Side-chain changes in a nanobody against a cupin domain

The nanobody covers a surface of strands and adjoining loops, where acidic side chains lie among aromatic and aliphatic ones, on an (S)-ureidoglycine aminohydrolase cupin domain-containing protein from Gammaproteobacteria. All structures, and all judgments of whether binding rises, falls or holds, are computed rather than measured.

Target sequence: MNIEKLIDVNQQNAEKEVYLPDQEKIASGNPEQGIWNVFSSKDEKFNAGIWDSQAGKWQVSYSEDEYCVILEGGSIIHDKDGNTKTVKAGDHFMVPAGFSGDWEVPNYCKKSM

Starting nanobody: QVQLQESGGGLVQPGGSLRLSCAASGFTIYRYRMSWVRQAPGEGREWVSRITALEGKTYYADSVKGRFTIARDNVKNTLYLLMDSLKSDDTAVYYCARADFPNSLLLAYKYWGQGTQVTVSS

The predicted pose of the binder on its target:
């Protein structure tokens, strides 16, 4: 396998897919989201790409682990008990499977995952 | 509750055609990325095709490009896979799958149908 088969994980290597959370899950704003799926394994169990979101706050529930690298802007992640984690560009962290709560984007957020 | 029910599989000769259907209930199909995934005997699951949420852009694995067409009917809340020029290599159980949306998904397919068998043999 040649070096040319290596895939850069950036927006140029995928088309944007636009998403919006279900309205009943949105607490505030209009958090329109973009997903650039750059790589998926054949069984789609491993995926890598870019995500962004406009300002808003919406409910989330993770059934799988996700490694996150914040590239631009930031987010505030809320658990069900009212505790928060603030993340900004340069931060990286794992969201373990089973986490649920709210994801808040105050202005704009872009992450690799 | 989210349910996916595939149908339309069967036995067909090489070069033949089939249309698979996936009736969706418990959610509105156009709001989610939907995929067809197949599993041949003794092999892992192989992605076949997807249609994106909202805009409905379509994508295909190289092995089926030009022969298969994914489509959705938002009125009937049903996903289709139109398969033409079938080959013996297309023999598999075909599954309909829906991605979930926590906020990031690159795309755990969390909801799966039970599958429909497609057999291509002379």
């Amino acid at each position: 396998m040649n070096i040319e088969k290596l895939i850069d994980v950036n927006q140029q290597n995928a088309e944007k897919e636009v998403y919006l959370p279900d309205q009943e899950k949105i607490a505030s704003g209009n958090p329109e989201q973009g997903i650039w799926n750059v790589f998926s394994s054949k069984d789609e169990k491993f995926n890598a790409g870019i995500w962004d979101s406009q300002a808003g706050k919406w409910q989330v529930s993770y059934s799988e682990d996700e490694y996150c690298v914040i590239l631009e802007g930031g987010s505030i992640i809320h658990d069900k008990d009212g505790n928060t984690k603030t993340v900004k560009a340069g931060d990286h962290f794992m969201v373990p499977a089973g986490f649920s709560g709210d994801w808040e984007v105050p202005n704009y957020c872009k992450k690799s995952m | 509750q989210v349910q996916l029910q595939e149908s339309g599989g069967g036995l067909v000769q090489p070069g033949g055609s089939l249309r698979l259907s996936c009736a969706a209930s418990g959610f509105t199909i156009y709001r989610y990325r939907m995929s067809w995934v197949r599993q041949a005997p003794g092999e892992g699951r192989e992605w076949v095709s997807r249609i994106t949420a909202l805009e409905g852009k379509t994508y295909y694995a190289d092995s089926v490009k030009g022969r298969f067409t994914i489509a959705r009917d938002n009125v009937k809340n049903t996903l289709y896979l139109l398969m033409d020029s079938l080959k013996s290599d297309d023999t598999a159980v075909y599954y309909c799958a829906r991605a979930d949306f926590p906020n990031s998904l690159l795309l755990a397919y969390k909801y799966w149908g039970q599958g429909t068998q497609v057999t291509v043999s002379s």

Numbering is sequential along each chain and follows no antibody scheme. Residues belong to the nanobody unless marked as the target's. Each trial changes the parent sequence, meaning the best design so far, and only improvements are carried forward.

The first trial, R33Q, replaces a CDR1 arginine that forms a salt bridge with target E17. With this change, we see looser predicted binding. The variant cannot be placed reliably on the target, so the lost charge pair is only the likely cause.

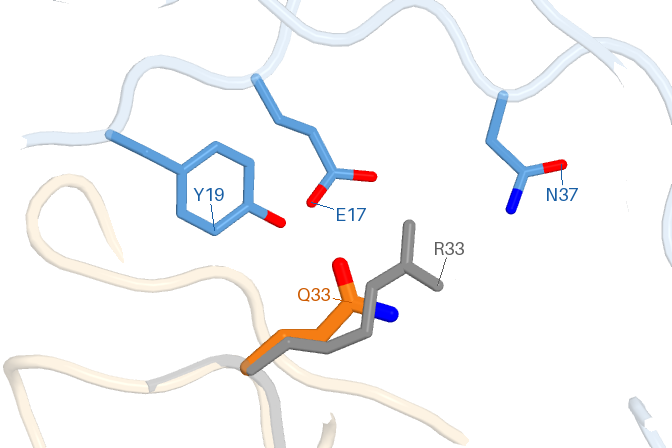
R33Q laid onto the parent's pose, with the old side chain gray, the new one orange, and target E17, Y19 and N37 blue. These views use one predicted model apiece and draw its polar contacts as dashes; the description keeps to bonds found in a majority of the models.

S35 in CDR1 only grazes target E44. With S35R in place, the target is predicted to be engaged about as well as by the parent sequence. The arginine forms a salt bridge with target E44, which may only repay the cost of taking both charges out of water.

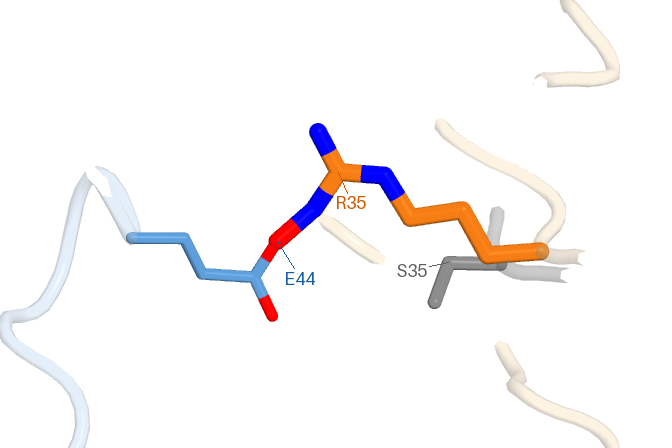
S35R beside target E44.

P102F puts an aromatic ring in CDR3, where the proline lightly brushes target W58, Q59 and V60. Modelled binding holds steady. The ring rests against target S61, Y62 and S63, but N103 loses its hydrogen bond to target Y62, so gain and loss may cancel.

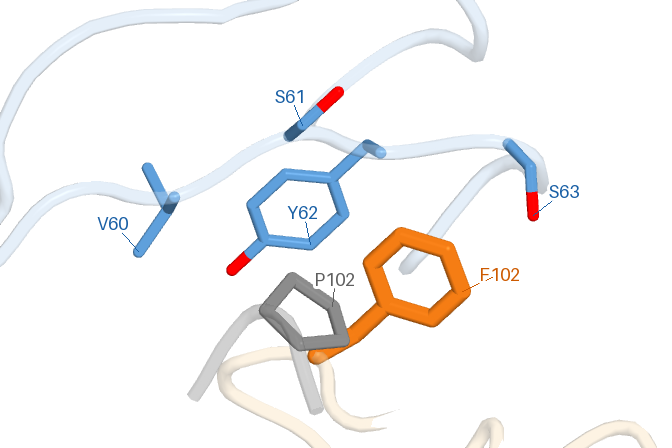
P102F with target V60, S61, Y62 and S63.

F101D replaces a CDR3 ring that lies against target Y19. The model says this leaves the strength of the interface intact. The aspartate pairs with target K25, apparently trading aromatic contact for a salt bridge of similar worth.

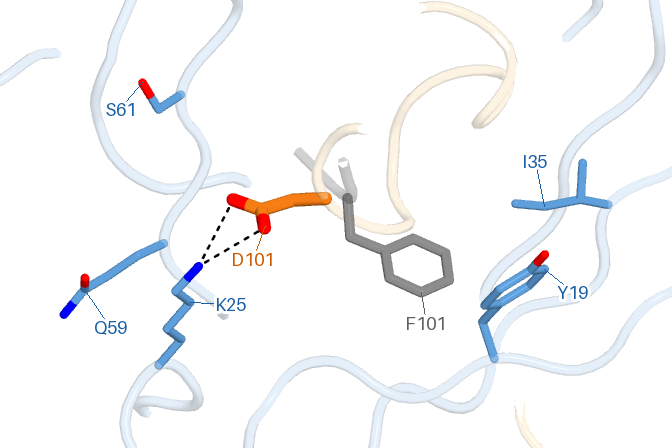
F101D with target residues including Y19 and K25.

S35G removes the serine side chain at the edge of target E44. The change makes predicted binding essentially no different. Glycine keeps no stable contact, and its tolerance alongside arginine suggests that little depends on this position.

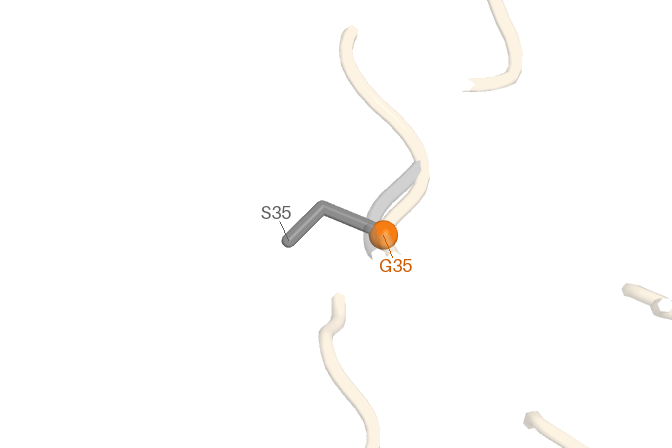
S35G, with the parent laid onto the new pose and no target residue near enough to draw.

Y109 in CDR3 also has only glancing contact with target E44. If we introduce Y109S, we see steady computed binding. Serine touches that glutamate just as lightly, and L54 in CDR2 loses contact with target Y19 at no evident cost.

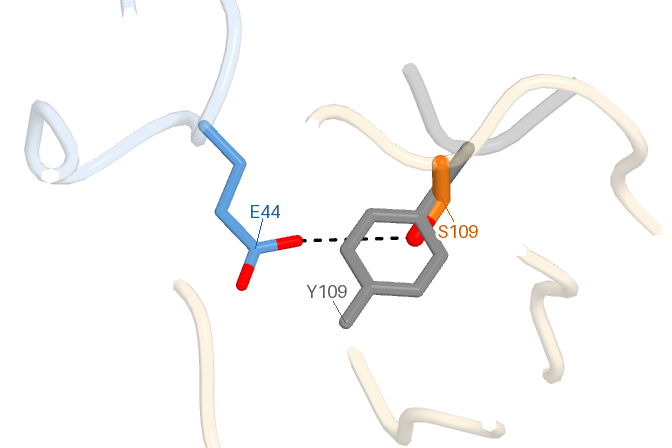
Y109S beside target E44.

Y109A cuts the same tyrosine near target E44 back to a methyl group. The modelled variant engages the target as well as the parent sequence does. Alanine makes no lasting contact, and R50 in CDR2 loses its salt bridge with target E17, suggesting that neither the ring nor that bridge is essential.

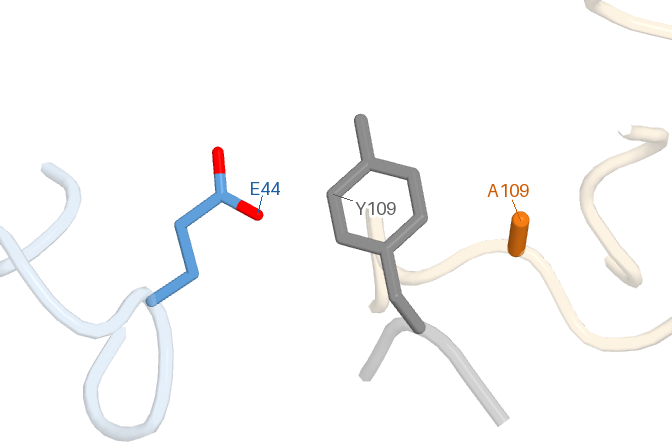
Y109A beside target E44.

P102S exchanges the proline that skims target W58, Q59 and V60 for a small polar residue. Predicted binding stays level with the parent sequence. Serine brushes target Y19, Q33 and Y62, and F101 gains contact with target K25, apparently too little to matter.

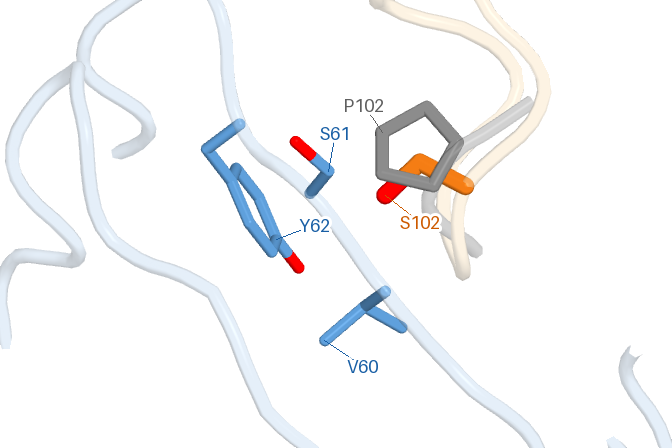
P102S with target V60, S61 and Y62.

R31H replaces a CDR1 arginine that hydrogen-bonds to the backbone of target P21 and forms a salt bridge with target D22. According to the model, the interface is about as strong as before. Histidine keeps neither interaction, while L107 settles against target E44. Either this compensates or the arginine's bonds contribute little.

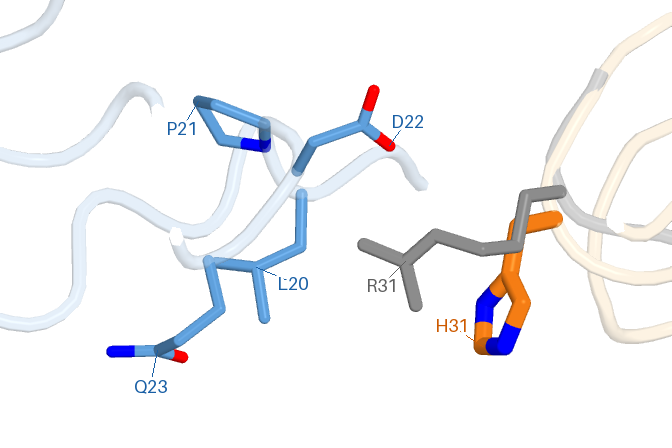
R31H with target L20, P21, D22 and Q23.

S104 in CDR3 hydrogen-bonds to target E66 and sits against target M113. S104G makes predicted binding stronger and is carried forward. Glycine only grazes target I35, E66 and M113, and N103 loses contact with target W103, so these contacts do not explain the gain. Glycine may let the loop adopt a backbone shape that serine disfavors.

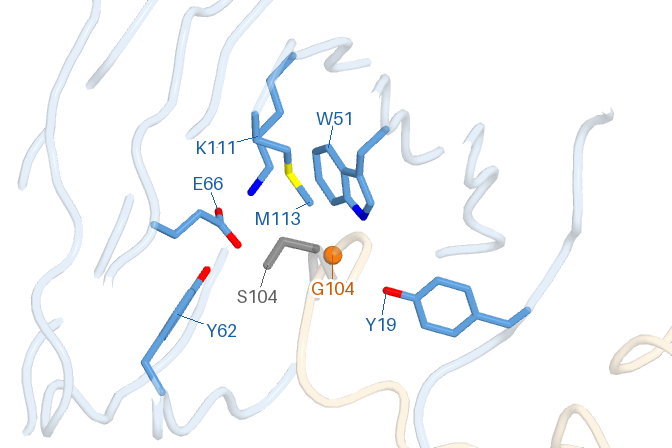
S104G with target residues including Y19, E66 and M113.

P102E places an acid where the proline, in this parent sequence, has no stable target contact. On introducing it, we see much tighter predicted binding, and the change is kept. Glutamate lies along target V60 and S61 and hydrogen-bonds to the latter's backbone. R31, F101 and N103 gain contacts with target Q23, E17 and W51, respectively, while Y59 and L105 lose some packing. Glutamate probably suits this strand because its carbon chain can pack while its tip accepts a hydrogen bond. Phenylalanine and serine were tried before S104G, so the comparison with them is imperfect.

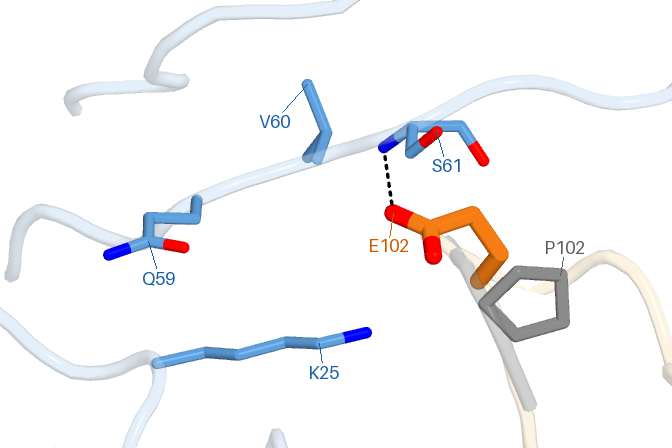
P102E with target K25, Q59, V60 and S61.

L107 in CDR3 makes faint contact with target S63. With L107H in place, the target is predicted to be engaged better, and this variant becomes the parent sequence. Histidine lightly touches target S63 and E64, while L105 gains contact with target E64. A polar ring may suit this polar loop better than leucine does, or may help seat L105.

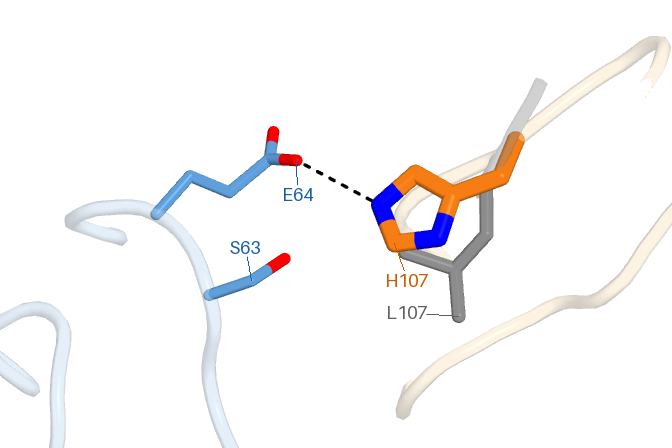
L107H with target S63 and E64.

H107R swaps that histidine, at the fringe of target S63 and E64, for a long, positive side chain. Computed binding deteriorates against the parent sequence. Arginine hydrogen-bonds to the backbone of target S61, and D100 no longer sits close to the like charge of target D22. Both look favorable, so the contacts leave the decline unexplained.

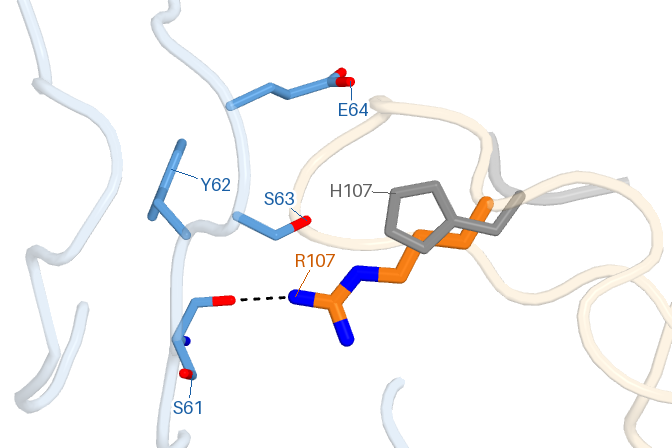
H107R with target S61, Y62, S63 and E64.

Y32K replaces a CDR1 tyrosine that rests on target D22 and hydrogen-bonds to it. The model says the interface keeps its strength. Lysine forms a salt bridge with the same aspartate, which seems to accept either kind of partner.

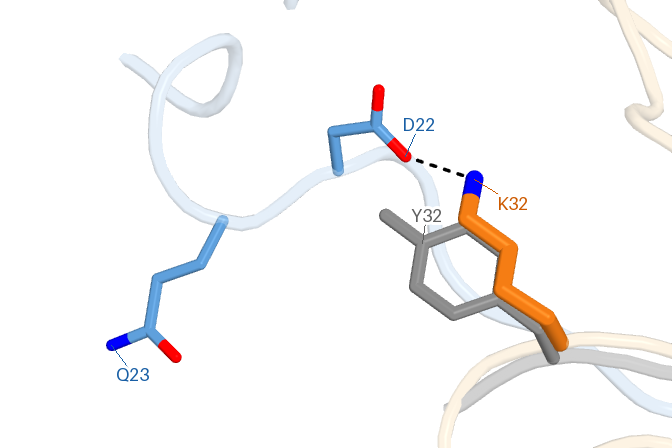
Y32K with target D22 and Q23.

L105 in CDR3 nestles among target Y62, E64, E66 and M113. L105A makes predicted binding much weaker. Alanine scarcely reaches target E66, and R31 and L54 lose packing around target L20. New contacts from E102 and H107 do not compensate, probably because a methyl group cannot fill the space that leucine occupied.

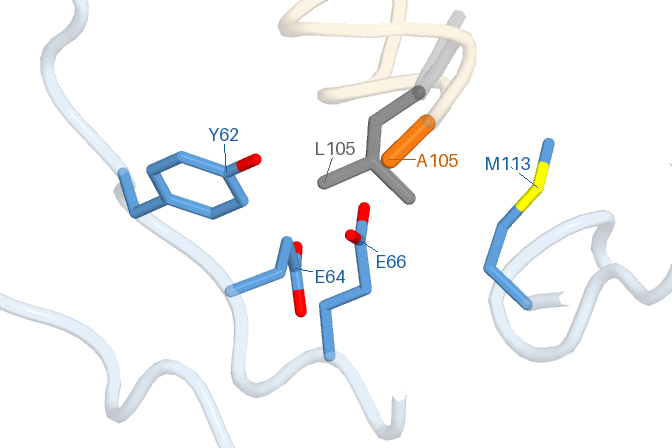
L105A with target Y62, E64, E66 and M113.

R98, at the base of CDR3, has only marginal contact with target D22. If we introduce R98S, we see far looser modelled binding. Serine has no stable target contact, and the nanobody shifts. R31 trades packing for polar bonds, L54 leaves target V18, and framework E46 meets target K42. The arginine may support the loop's shape or offset the negative charges of D100 and target D22.

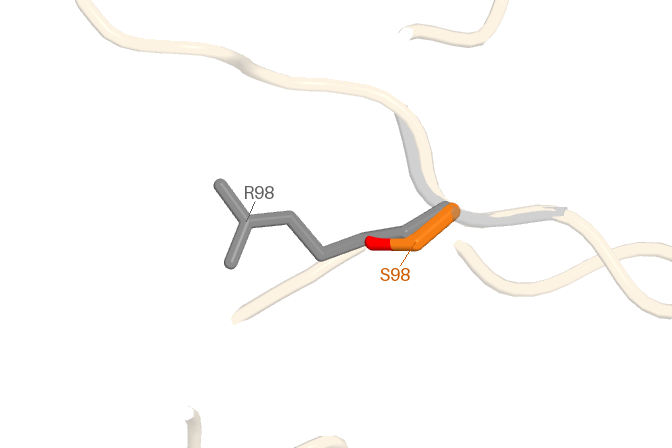
R98S, with the parent laid onto the new pose and no target residue near enough to draw.

H107K puts lysine in place of the histidine that brushes target S63 and E64. The target is predicted to be engaged far worse than by the parent sequence. Like arginine, lysine hydrogen-bonds to the backbone of target S61. Long, positive side chains seem unsuitable here, although the contacts do not show why.

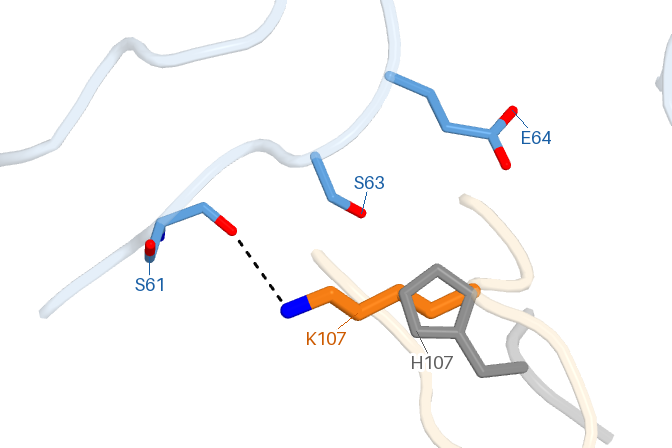
H107K with target S61, S63 and E64.

R33Q, now made in the current parent sequence, again replaces the arginine paired with target E17. Predicted binding deteriorates sharply. Glutamine hardly reaches that glutamate, F101 loses contact with it, and E102 loses its packing against target V60 and S61. R50 picks up a salt bridge to target E17 without making up the loss, which suggests that R33 both supplies charge and helps position CDR3.

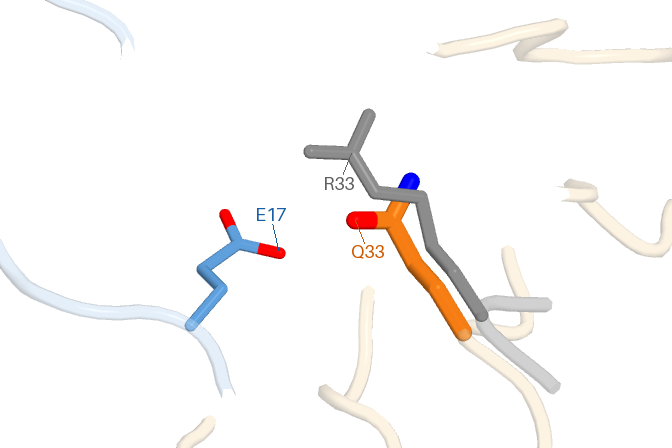
R33Q beside target E17.

The best design overall carries S104G, P102E and L107H. It is predicted to bind far better than the starting nanobody, and its interface is modelled with confidence.

Final nanobody: QVQLQESGGGLVQPGGSLRLSCAASGFTIYRYRMSWVRQAPGEGREWVSRITALEGKTYYADSVKGRFTIARDNVKNTLYLLMDSLKSDDTAVYYCARADFENGLLHAYKYWGQGTQVTVSS

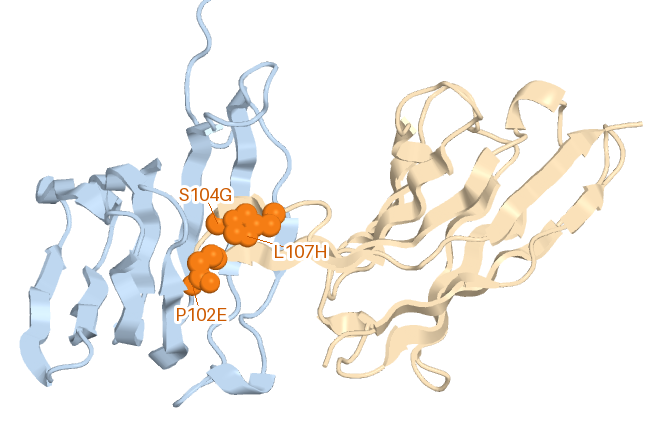
The final complex, with the target pale blue, the nanobody pale orange, and side chains that differ from the start as orange spheres.

Against this target, the predictions favor an interface carried by CDR3 and a CDR1 salt bridge. They favor arginine at 33 to pair with target E17, glutamate at 102 to bond to the backbone of target S61, and the nonpolar bulk of leucine at 105 against target Y62 and M113. Glycine is preferred at 104, where the final model shows a backbone hydrogen bond to target Y19. Arginine at 98 and histidine at 107 are favored despite their sparse contacts. In the final model, N103 also lies against target W51 and W58, and CDR2 runs along target E17 to L20, but no trial changes those nanobody residues.

Positions 31, 32, 35, 101 and 109 tolerate the changes tried, and new salt bridges to target D22, K25 or E44 bring no predicted gain. The predictions argue against removing the arginine at 33 or 98, shrinking L105, or placing arginine or lysine at 107.